A helix-borne tyrosine stood out on the surface of the target, a thiol reductase thioredoxin from an unclassified Pseudomonas. With a nearby isoleucine and phenylalanine it formed a hydrophobic patch, edged by an aspartate, against which a nanobody (VHH) was modelled. All structures and effects on binding described here were computed, and none was measured.

Target sequence: MKWPIEIHNDDEFQAFISKKTLPVILFFFNGVCDFDGNDTYVIDIINAAYNGKAIYLCVTENNLDPATIELFKKYSINKLPSYAFAIPHRPNEVFTLEKPDCFELGDYLTRFLSFDYGTNS

Starting nanobody: QVQLVESGGGLVQAGGSLRLSCAASGRTSDILAIGWFRQAPGKERDIVAAIIISTGKLYYADSVKGRFTISRDNAKNTVYLQMNSLKPEDTAVYYCNARWLDPVTGLVYYSWGQGTQVTVSS

Folding the sequences together gives this model.
């Protein structure tokens, strides 16, 4: 399930990082959590190569929700769409890409997901 | 290790049609996706249409939906872009692109064709 997991705060993001055995990718949007167009194409290619090797989360900008505002601030997200990448069980080692094009996004994803993160089988 | 050769570009009047072809060779069984991008002068390359090989899922830019059709001939490892109802804003260099998985490195790479010019006159 690539897009159905919407989150609203950092506690949810951290729970996925701490409790799951797969890398976690958080998508920052300024609209609904629903991909259309070029980013879906890149994600579908990566899923074809790495077959379910990541958990995909999304969050949308919400100026009325302090928890969402703090999540964007924590990762210094100023341009959208942007992406955060987390290795399982390493909540302090989150890497961000701010407003990448589809080639930059694909390049980062293949490098991130080609690595074997350990304990699942 | 995937090579792409494009053909079919040219000059056409607005409202006309062209069919582009992209022949893939090399390790074609490693291809994950193949499609078409275009680049107008001073612009970045943008996706036009593409196919995910494993699912057959198709992608079209909004600006070409209903006018362009992507298709694939698996026996020939060739992808086609049928372009109908062409407009002057479709003028660009059209590039075939393939994304493929290298089983040795575990990385996804991409290959580009040489590009073919499409010019639509009013």
């Amino acid at each position: 399930m690539k897009w159905p997991i919407e989150i609203h705060n950092d506690d949810e993001f951290q729970a996925f990082i701490s409790k799951k055995t797969l890398p976690v990718i958080l998508f920052f949007f300024n609209g609904v959590c629903d991909f259309d167009g070029n980013d879906t194409y890149v994600i579908d290619i990566i899923n074809a190569a790495y077959n379910g090797k990541a958990i995909y989360l999304c969050v949308t900008e919400n100026n009325l929700d302090p928890a969402t505002i703090e999540l964007f601030k924590k990762y210094s997200i100023n341009k959208l769409p942007s992406y955060a990448f987390a290795i399982p069980h390493r909540p302090n080692e989150v890497f961000t890409l701010e407003k990448p094009d589809c080639f930059e996004l694909g390049d980062y994803l293949t490098r991130f997901l080609s690595f074997d993160y350990g304990t699942n089988s | 290790q995937v090579q792409l050769v494009e053909s079919g570009g040219g000059l056409v009047q607005a409202g006309g049609s062209l069919r582009l072809s992209c022949a893939a060779s090399g390790r074609t069984s490693d291809i994950l996706a193949i499609g078409w991008f275009r680049q107008a002068p001073g612009k970045e390359r943008d996706i036009v249409a593409a196919i995910i090989i494993s699912t057959g899922k198709l992608y079209y830019a909004d600006s070409v939906k209903g006018r362009f059709t992507i298709s694939r001939d698996n026996a020939k490892n060739t992808v086609y872009l049928q372009m109908n109802s062409l407009k002057p804003e479709d003028t660009a260099v059209y590039y075939c692109n393939a994304r493929w998985l290298d089983p040795v490195t575990g990385l996804v790479y991409y290959s580009w064709g040489q590009g073919t010019q499409v010019t639509v006159s009013s």

Numbering runs sequentially along each chain and follows no antibody scheme. Each variant was made from the working design, the best nanobody up to that point, and compared with it.

## Variant 1: L107->G

The mutation L107->G removed a CDR3 side chain that lay against target T110 and R111. The variant underperformed badly in silico and was dropped. No reliable pose emerged; glycine probably gave up useful packing and also loosened the loop.

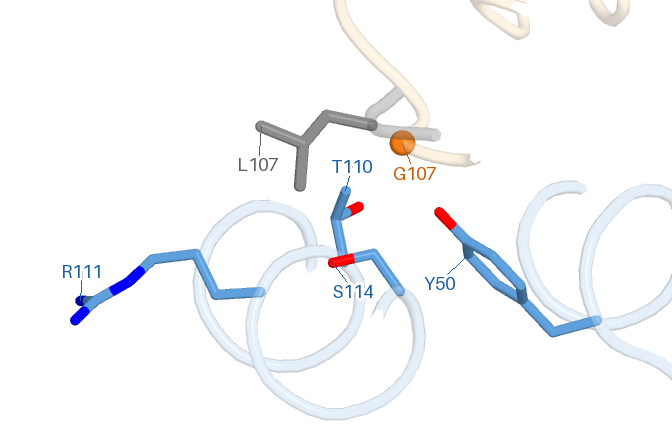
L107->G near target Y50, T110, R111 and S114, with the old side chain gray, the new one orange and the target residues blue. Dashes in these pictures mark polar contacts in a single prediction; the text goes by what most predictions agree on, which may be fewer bonds.

## Variant 2: Y59->N and V108->T

Y59->N replaced a CDR2 ring that touched target T40, Y41 and D44 and hydrogen-bonded to D44. V108->T altered a CDR3 valine resting on target Y50 and T110. Together they underperformed by a wide margin in silico. The complex could not be placed with confidence, and lost nonpolar surface at either position may have been responsible.

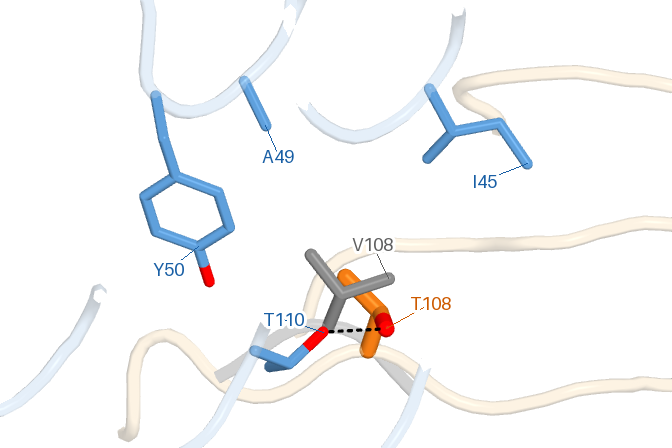
V108->T beside target I45, A49, Y50 and T110.

## Variant 3: A33->Y

In CDR1, A33->Y enlarged a methyl group seated on target Y41 and I45. In silico, this variant severely underperformed the working design. It yielded no dependable pose, perhaps because a ring could not fit where alanine already met the helix.

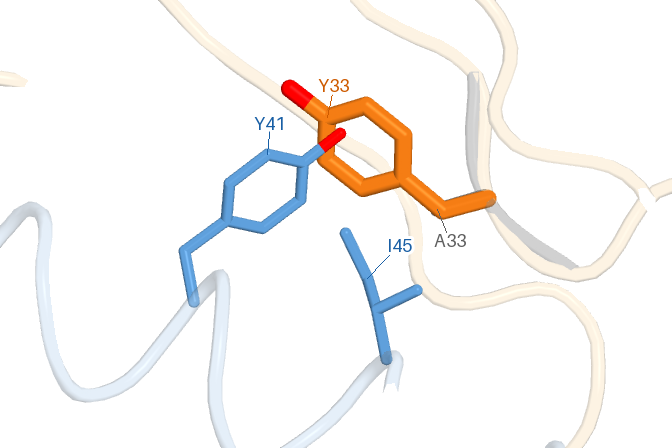
A33->Y, laid onto the earlier design's pose, beside target Y41 and I45.

## Variant 4: R99->K

R99->K kept the positive charge of a CDR3 residue that contacted target I45 and F103. The variant greatly underperformed in silico, and its placement was uncertain. Charge alone seemed insufficient here: arginine's flat guanidinium group may have covered this hydrophobic surface better than lysine's narrow tip.

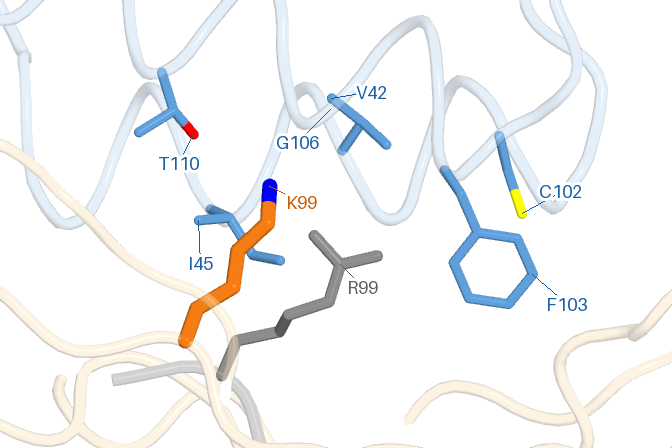
R99->K among target V42, I45, C102 and F103.

## Variant 5: I52->L and G106->L

I52->L reshaped a CDR2 side chain touching target Y41 and D44, while G106->L replaced a CDR3 glycine whose backbone hydrogen-bonded to target Y50. The pair outperformed the starting nanobody in silico and became the working design.

Binder L52 now met target D44 and I45, and L106 kept the backbone bond. The shifted branch at 52 may have fitted the helix better, or replacing glycine may have steadied CDR3, but the two effects were not separated.

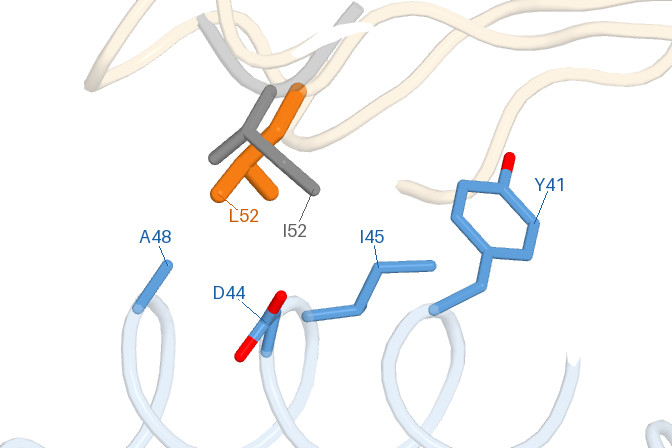
I52->L beside target Y41, D44, I45 and A48.

## Variant 6: L52->N

L52->N put an amide in place of the leucine lying on target D44 and I45. This variant underperformed heavily in silico, so leucine stayed. No convincing pose was found. Since the two side chains are similar in size, the cost of partly burying a polar group was a likely cause.

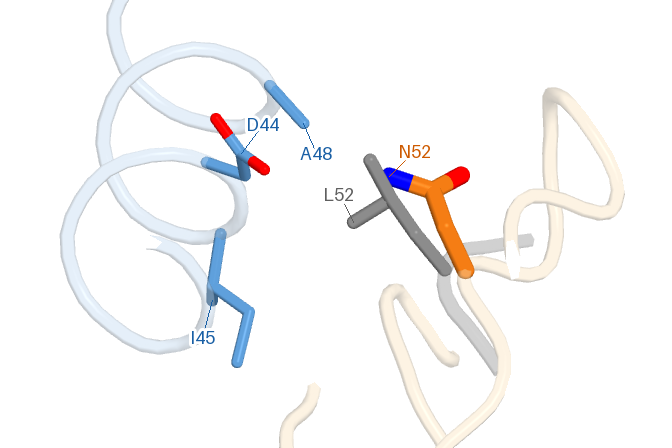
L52->N, superposed on the earlier design's pose, near target D44, I45 and A48.

## Variant 7: K57->R and L106->I

K57->R changed the CDR2 salt-bridge partner of target D44, and L106->I changed the residue whose backbone bonded to target Y50. In silico the combination underperformed sharply, with no trustworthy pose. Isoleucine branches next to the backbone and may have strained the loop, although arginine's different geometry could also have mattered.

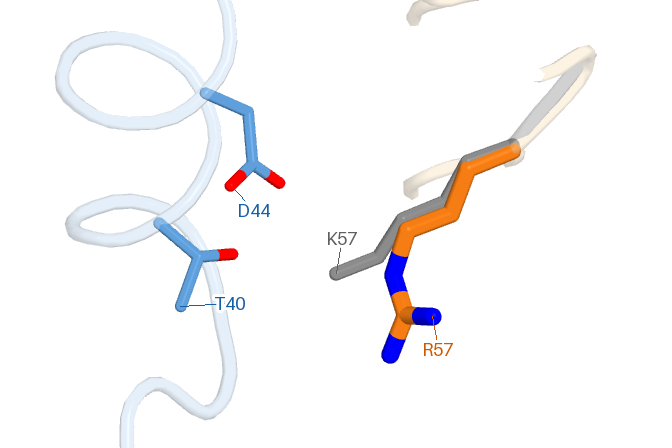
K57->R, laid onto the earlier design's pose, near target T40 and D44.

## Variant 8: R99->W

R99->W exchanged the arginine over target I45 and F103 for a neutral aromatic side chain. The variant outperformed the working design in silico and was carried forward.

Tryptophan kept both contacts and added target Y41, V42 and G106, spanning the two helices of the site. Its broad indole probably filled the hydrophobic space between them better than a flexible, charged chain. A close approach of like charges, binder E44 and target D101, also disappeared and may have contributed.

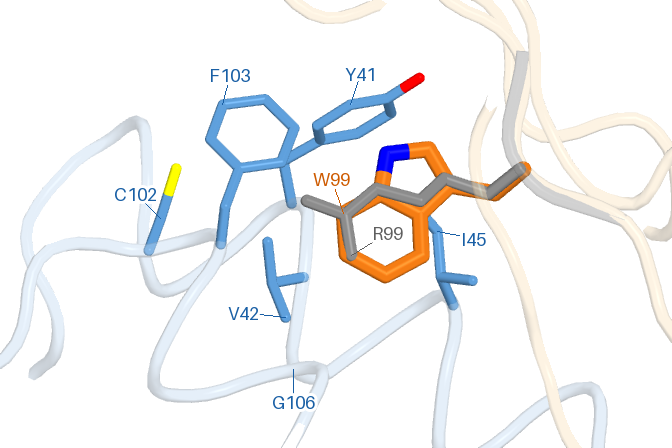
R99->W among target Y41, V42, I45, F103 and G106.

## Variant 9: L32->F and L106->V

L32->F enlarged a CDR1 contact with target I45, and L106->V shortened the residue bonded through its backbone to target Y50. The result underperformed markedly in silico.

Binder F32 reached target A49 as well as I45, but V106 only grazed target Y50. Binder L52, W99 and L107 lost their contacts with target I45, V42 and T110, respectively. Either the larger ring or valine's branching near the backbone could have disturbed the fit.

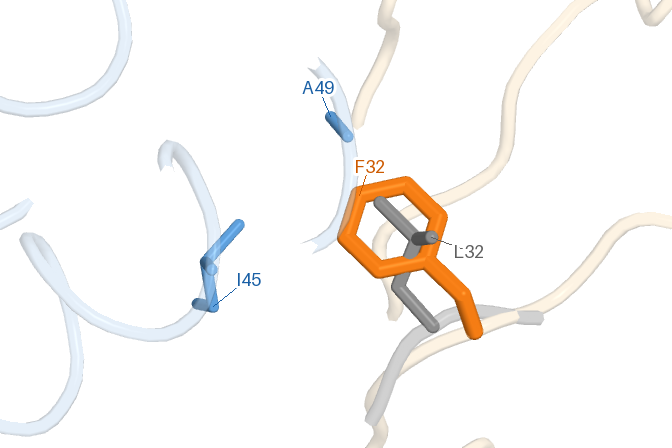
L32->F beside target I45 and A49.

## Variant 10: I34->A

I34->A trimmed a CDR1 residue that scarcely reached target Y41. The variant roughly matched the working design in silico and was not adopted. Alanine's contact was just as marginal, suggesting that this side chain contributed little to recognition.

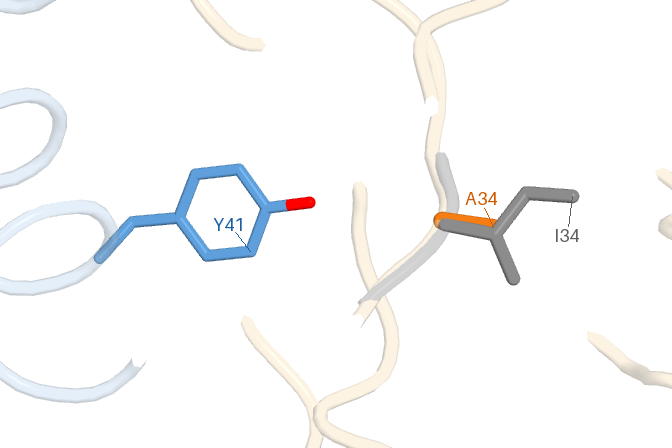
I34->A near target Y41.

## Variant 11: W99->I and L107->Q

W99->I removed the indole spanning both target helices, and L107->Q made the side chain on target T110 and R111 polar. The pair underperformed drastically in silico.

Binder I99 retained only target Y41 and I45, and Q107 hardly met target T110. Binder V108 lost its packing against target Y50 and its backbone bond to T110. New framework contacts with target G37 and N38 apparently could not offset the reduced coverage of the helix bearing F103.

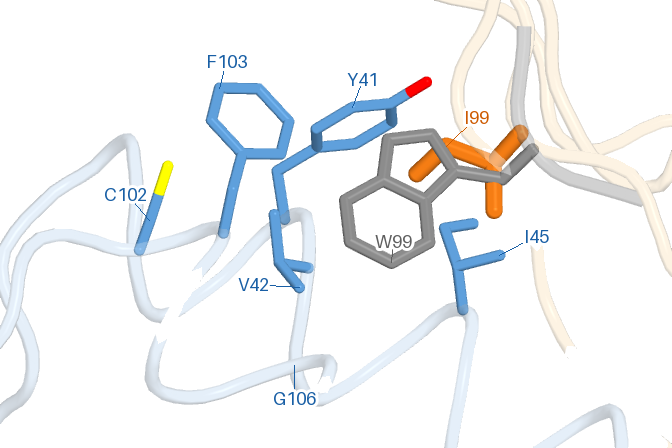
W99->I among target Y41, V42, I45, F103 and G106.

## Variant 12: L52->N and T105->D

L52->N again replaced the leucine on target D44 and I45, this time with T105->D at a CDR3 position that brushed target S114. In silico, the variant underperformed.

Binder N52 barely reached the leucine's former partners, D105 found no lasting contact, and binder Y59, W99 and L107 each lost some packing. This agreed with the earlier indication that position 52 favored a nonpolar side chain, though the added charge may have shared the blame.

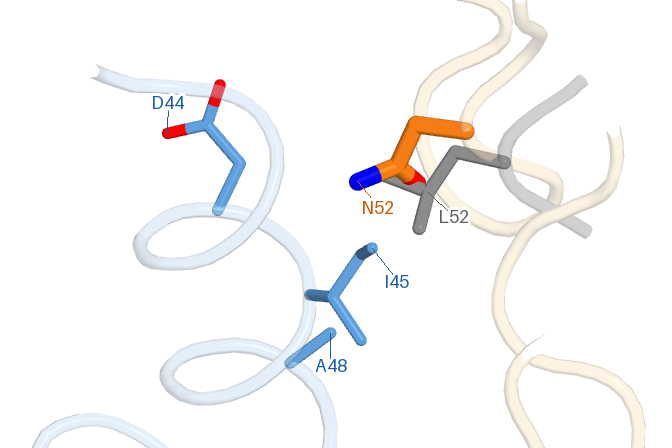
L52->N beside target D44, I45 and A48.

## Variant 13: S54->Y and Y110->L

S54->Y enlarged a CDR2 residue in glancing contact with target A48, while Y110->L removed a CDR3 ring lying against target F103. These mutations underperformed in silico.

Binder Y54 made no stable contact, and L110 still touched target F103. Binder L52 lost target D44, and W99 lost target V42. Leucine may have been a poorer partner for the phenyl ring, but its effect was not isolated.

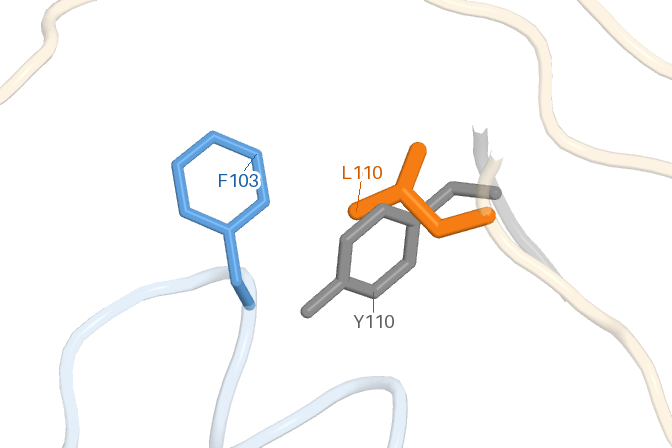
Y110->L beside target F103.

## Variant 14: A50->L and Y59->R

Within CDR2, A50->L enlarged a contact with target Y41, and Y59->R replaced the ring on target T40, Y41 and D44. The variant performed about equally in silico, leaving the working design unchanged.

Binder L50 added target I45, whereas R59 kept only target Y41 and lost the hydrogen bond to D44. Binder K57 gained a salt bridge to target D36. Gains and losses plausibly cancelled.

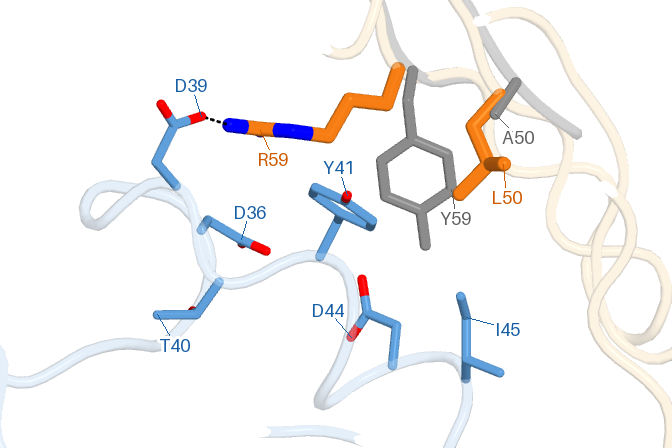
Y59->R and A50->L near target D36, T40, Y41, D44 and I45.

## Variant 15: V108->N

V108->N replaced a valine that both packed against target Y50 and T110 and made backbone hydrogen bonds to them. This single mutation underperformed by a large margin in silico.

Asparagine still touched and hydrogen-bonded to target T110 but lost Y50, and binder L107 lost target R111. Binder Y110 gained hydrogen bonds to target D107 and the F103 backbone. The added polar contacts seemed a poor exchange for a well-seated nonpolar side chain.

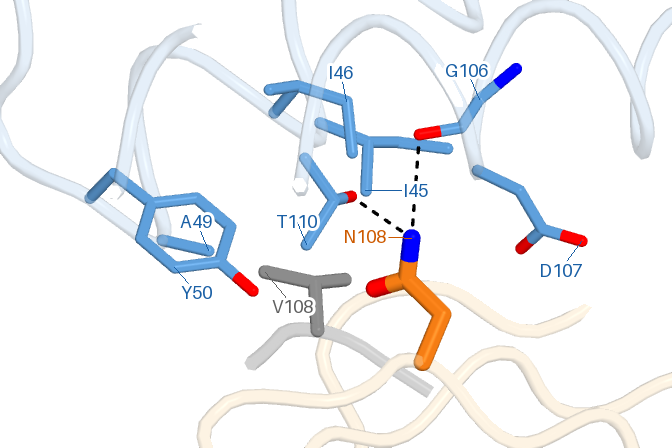
V108->N among target I45, A49, Y50, D107 and T110.

## Variant 16: K57->N

K57->N removed the charge paired with target D44. In silico the variant ran about level with the working design, which kept its lysine. Asparagine made no persistent contact, so the salt bridge probably added little, as is common when water competes for both charges.

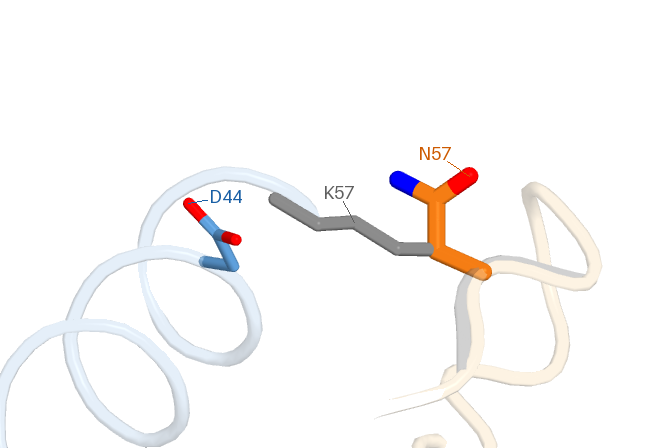
K57->N near target D44.

## Variant 17: L106->G and V108->L

L106->G restored glycine at a backbone contact with target Y50, and V108->L lengthened the side chain on target Y50 and T110. The combination underperformed in silico.

Glycine kept its bond. Binder L108 spread onto target I45 and A49 but lost the backbone bond to T110, while binder L32 lost target I45 and L107 lost target R111. Extra bulk or renewed flexibility may have shifted the loop.

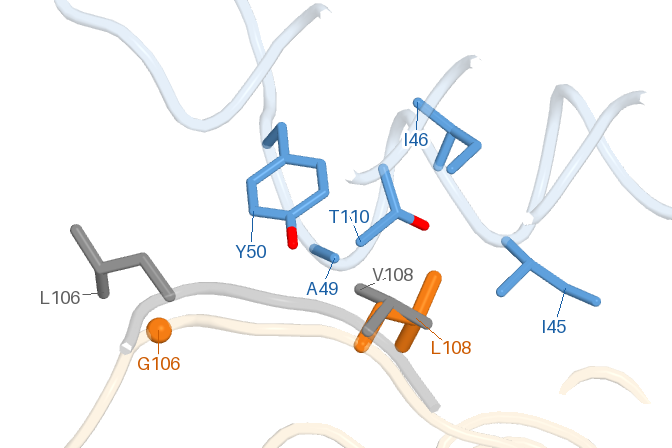
V108->L and L106->G near target I45, A49, Y50 and T110.

## Variant 18: Y110->D

Y110->D substituted a short acid for the ring against target F103. The variant underperformed the working design in silico. Aspartate remained in contact, but a carboxylate likely suited the phenyl ring less well than an aromatic neighbour had.

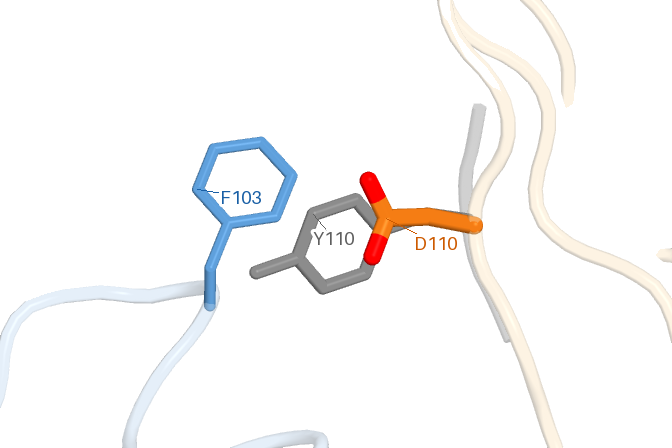
Y110->D beside target F103.

## The resulting design

The best design was variant 8, carrying I52->L, R99->W and G106->L. It far outperformed the starting nanobody in silico, and its interface was predicted with moderate confidence.

Final nanobody: QVQLVESGGGLVQAGGSLRLSCAASGRTSDILAIGWFRQAPGKERDIVAAILISTGKLYYADSVKGRFTISRDNAKNTVYLQMNSLKPEDTAVYYCNAWWLDPVTLLVYYSWGQGTQVTVSS

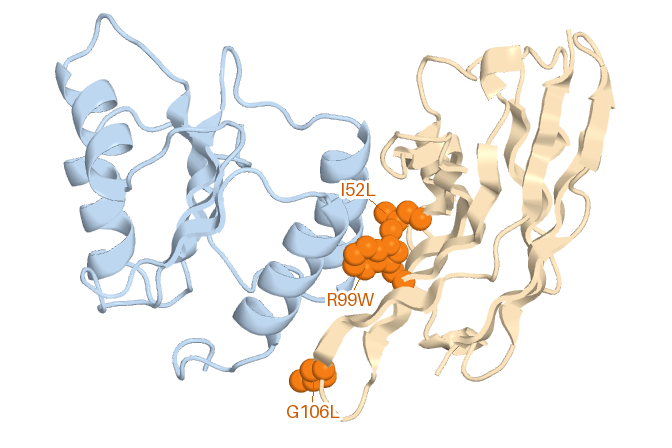
The final complex, with the target pale blue, the binder pale orange and the side chains that differ from the start as orange spheres.

The predictions favored close hydrophobic coverage of target Y41, I45 and F103. Tryptophan at binder position 99 was the clearest gain, with binder F37, Y110 and W112 also surrounding target F103. Along the other helix, the favored binder had a small A33, a nonpolar L52 and Y59 against target T40, Y41 and D44, although arginine at 59 was tolerated alongside L50. In CDR3, the predictions favored L106, L107 and V108, which together supplied nonpolar packing and backbone hydrogen bonds around target Y50 and T110.

Binder I34 and the K57 salt bridge appeared dispensable. Isoleucine or valine at 106 was suspect, though each was seen only with a second mutation. The substitutions most clearly disfavored for predicted binding were a large ring at 33, lysine at 99, glycine at 107, asparagine at 52 or 108, and an acid at 110.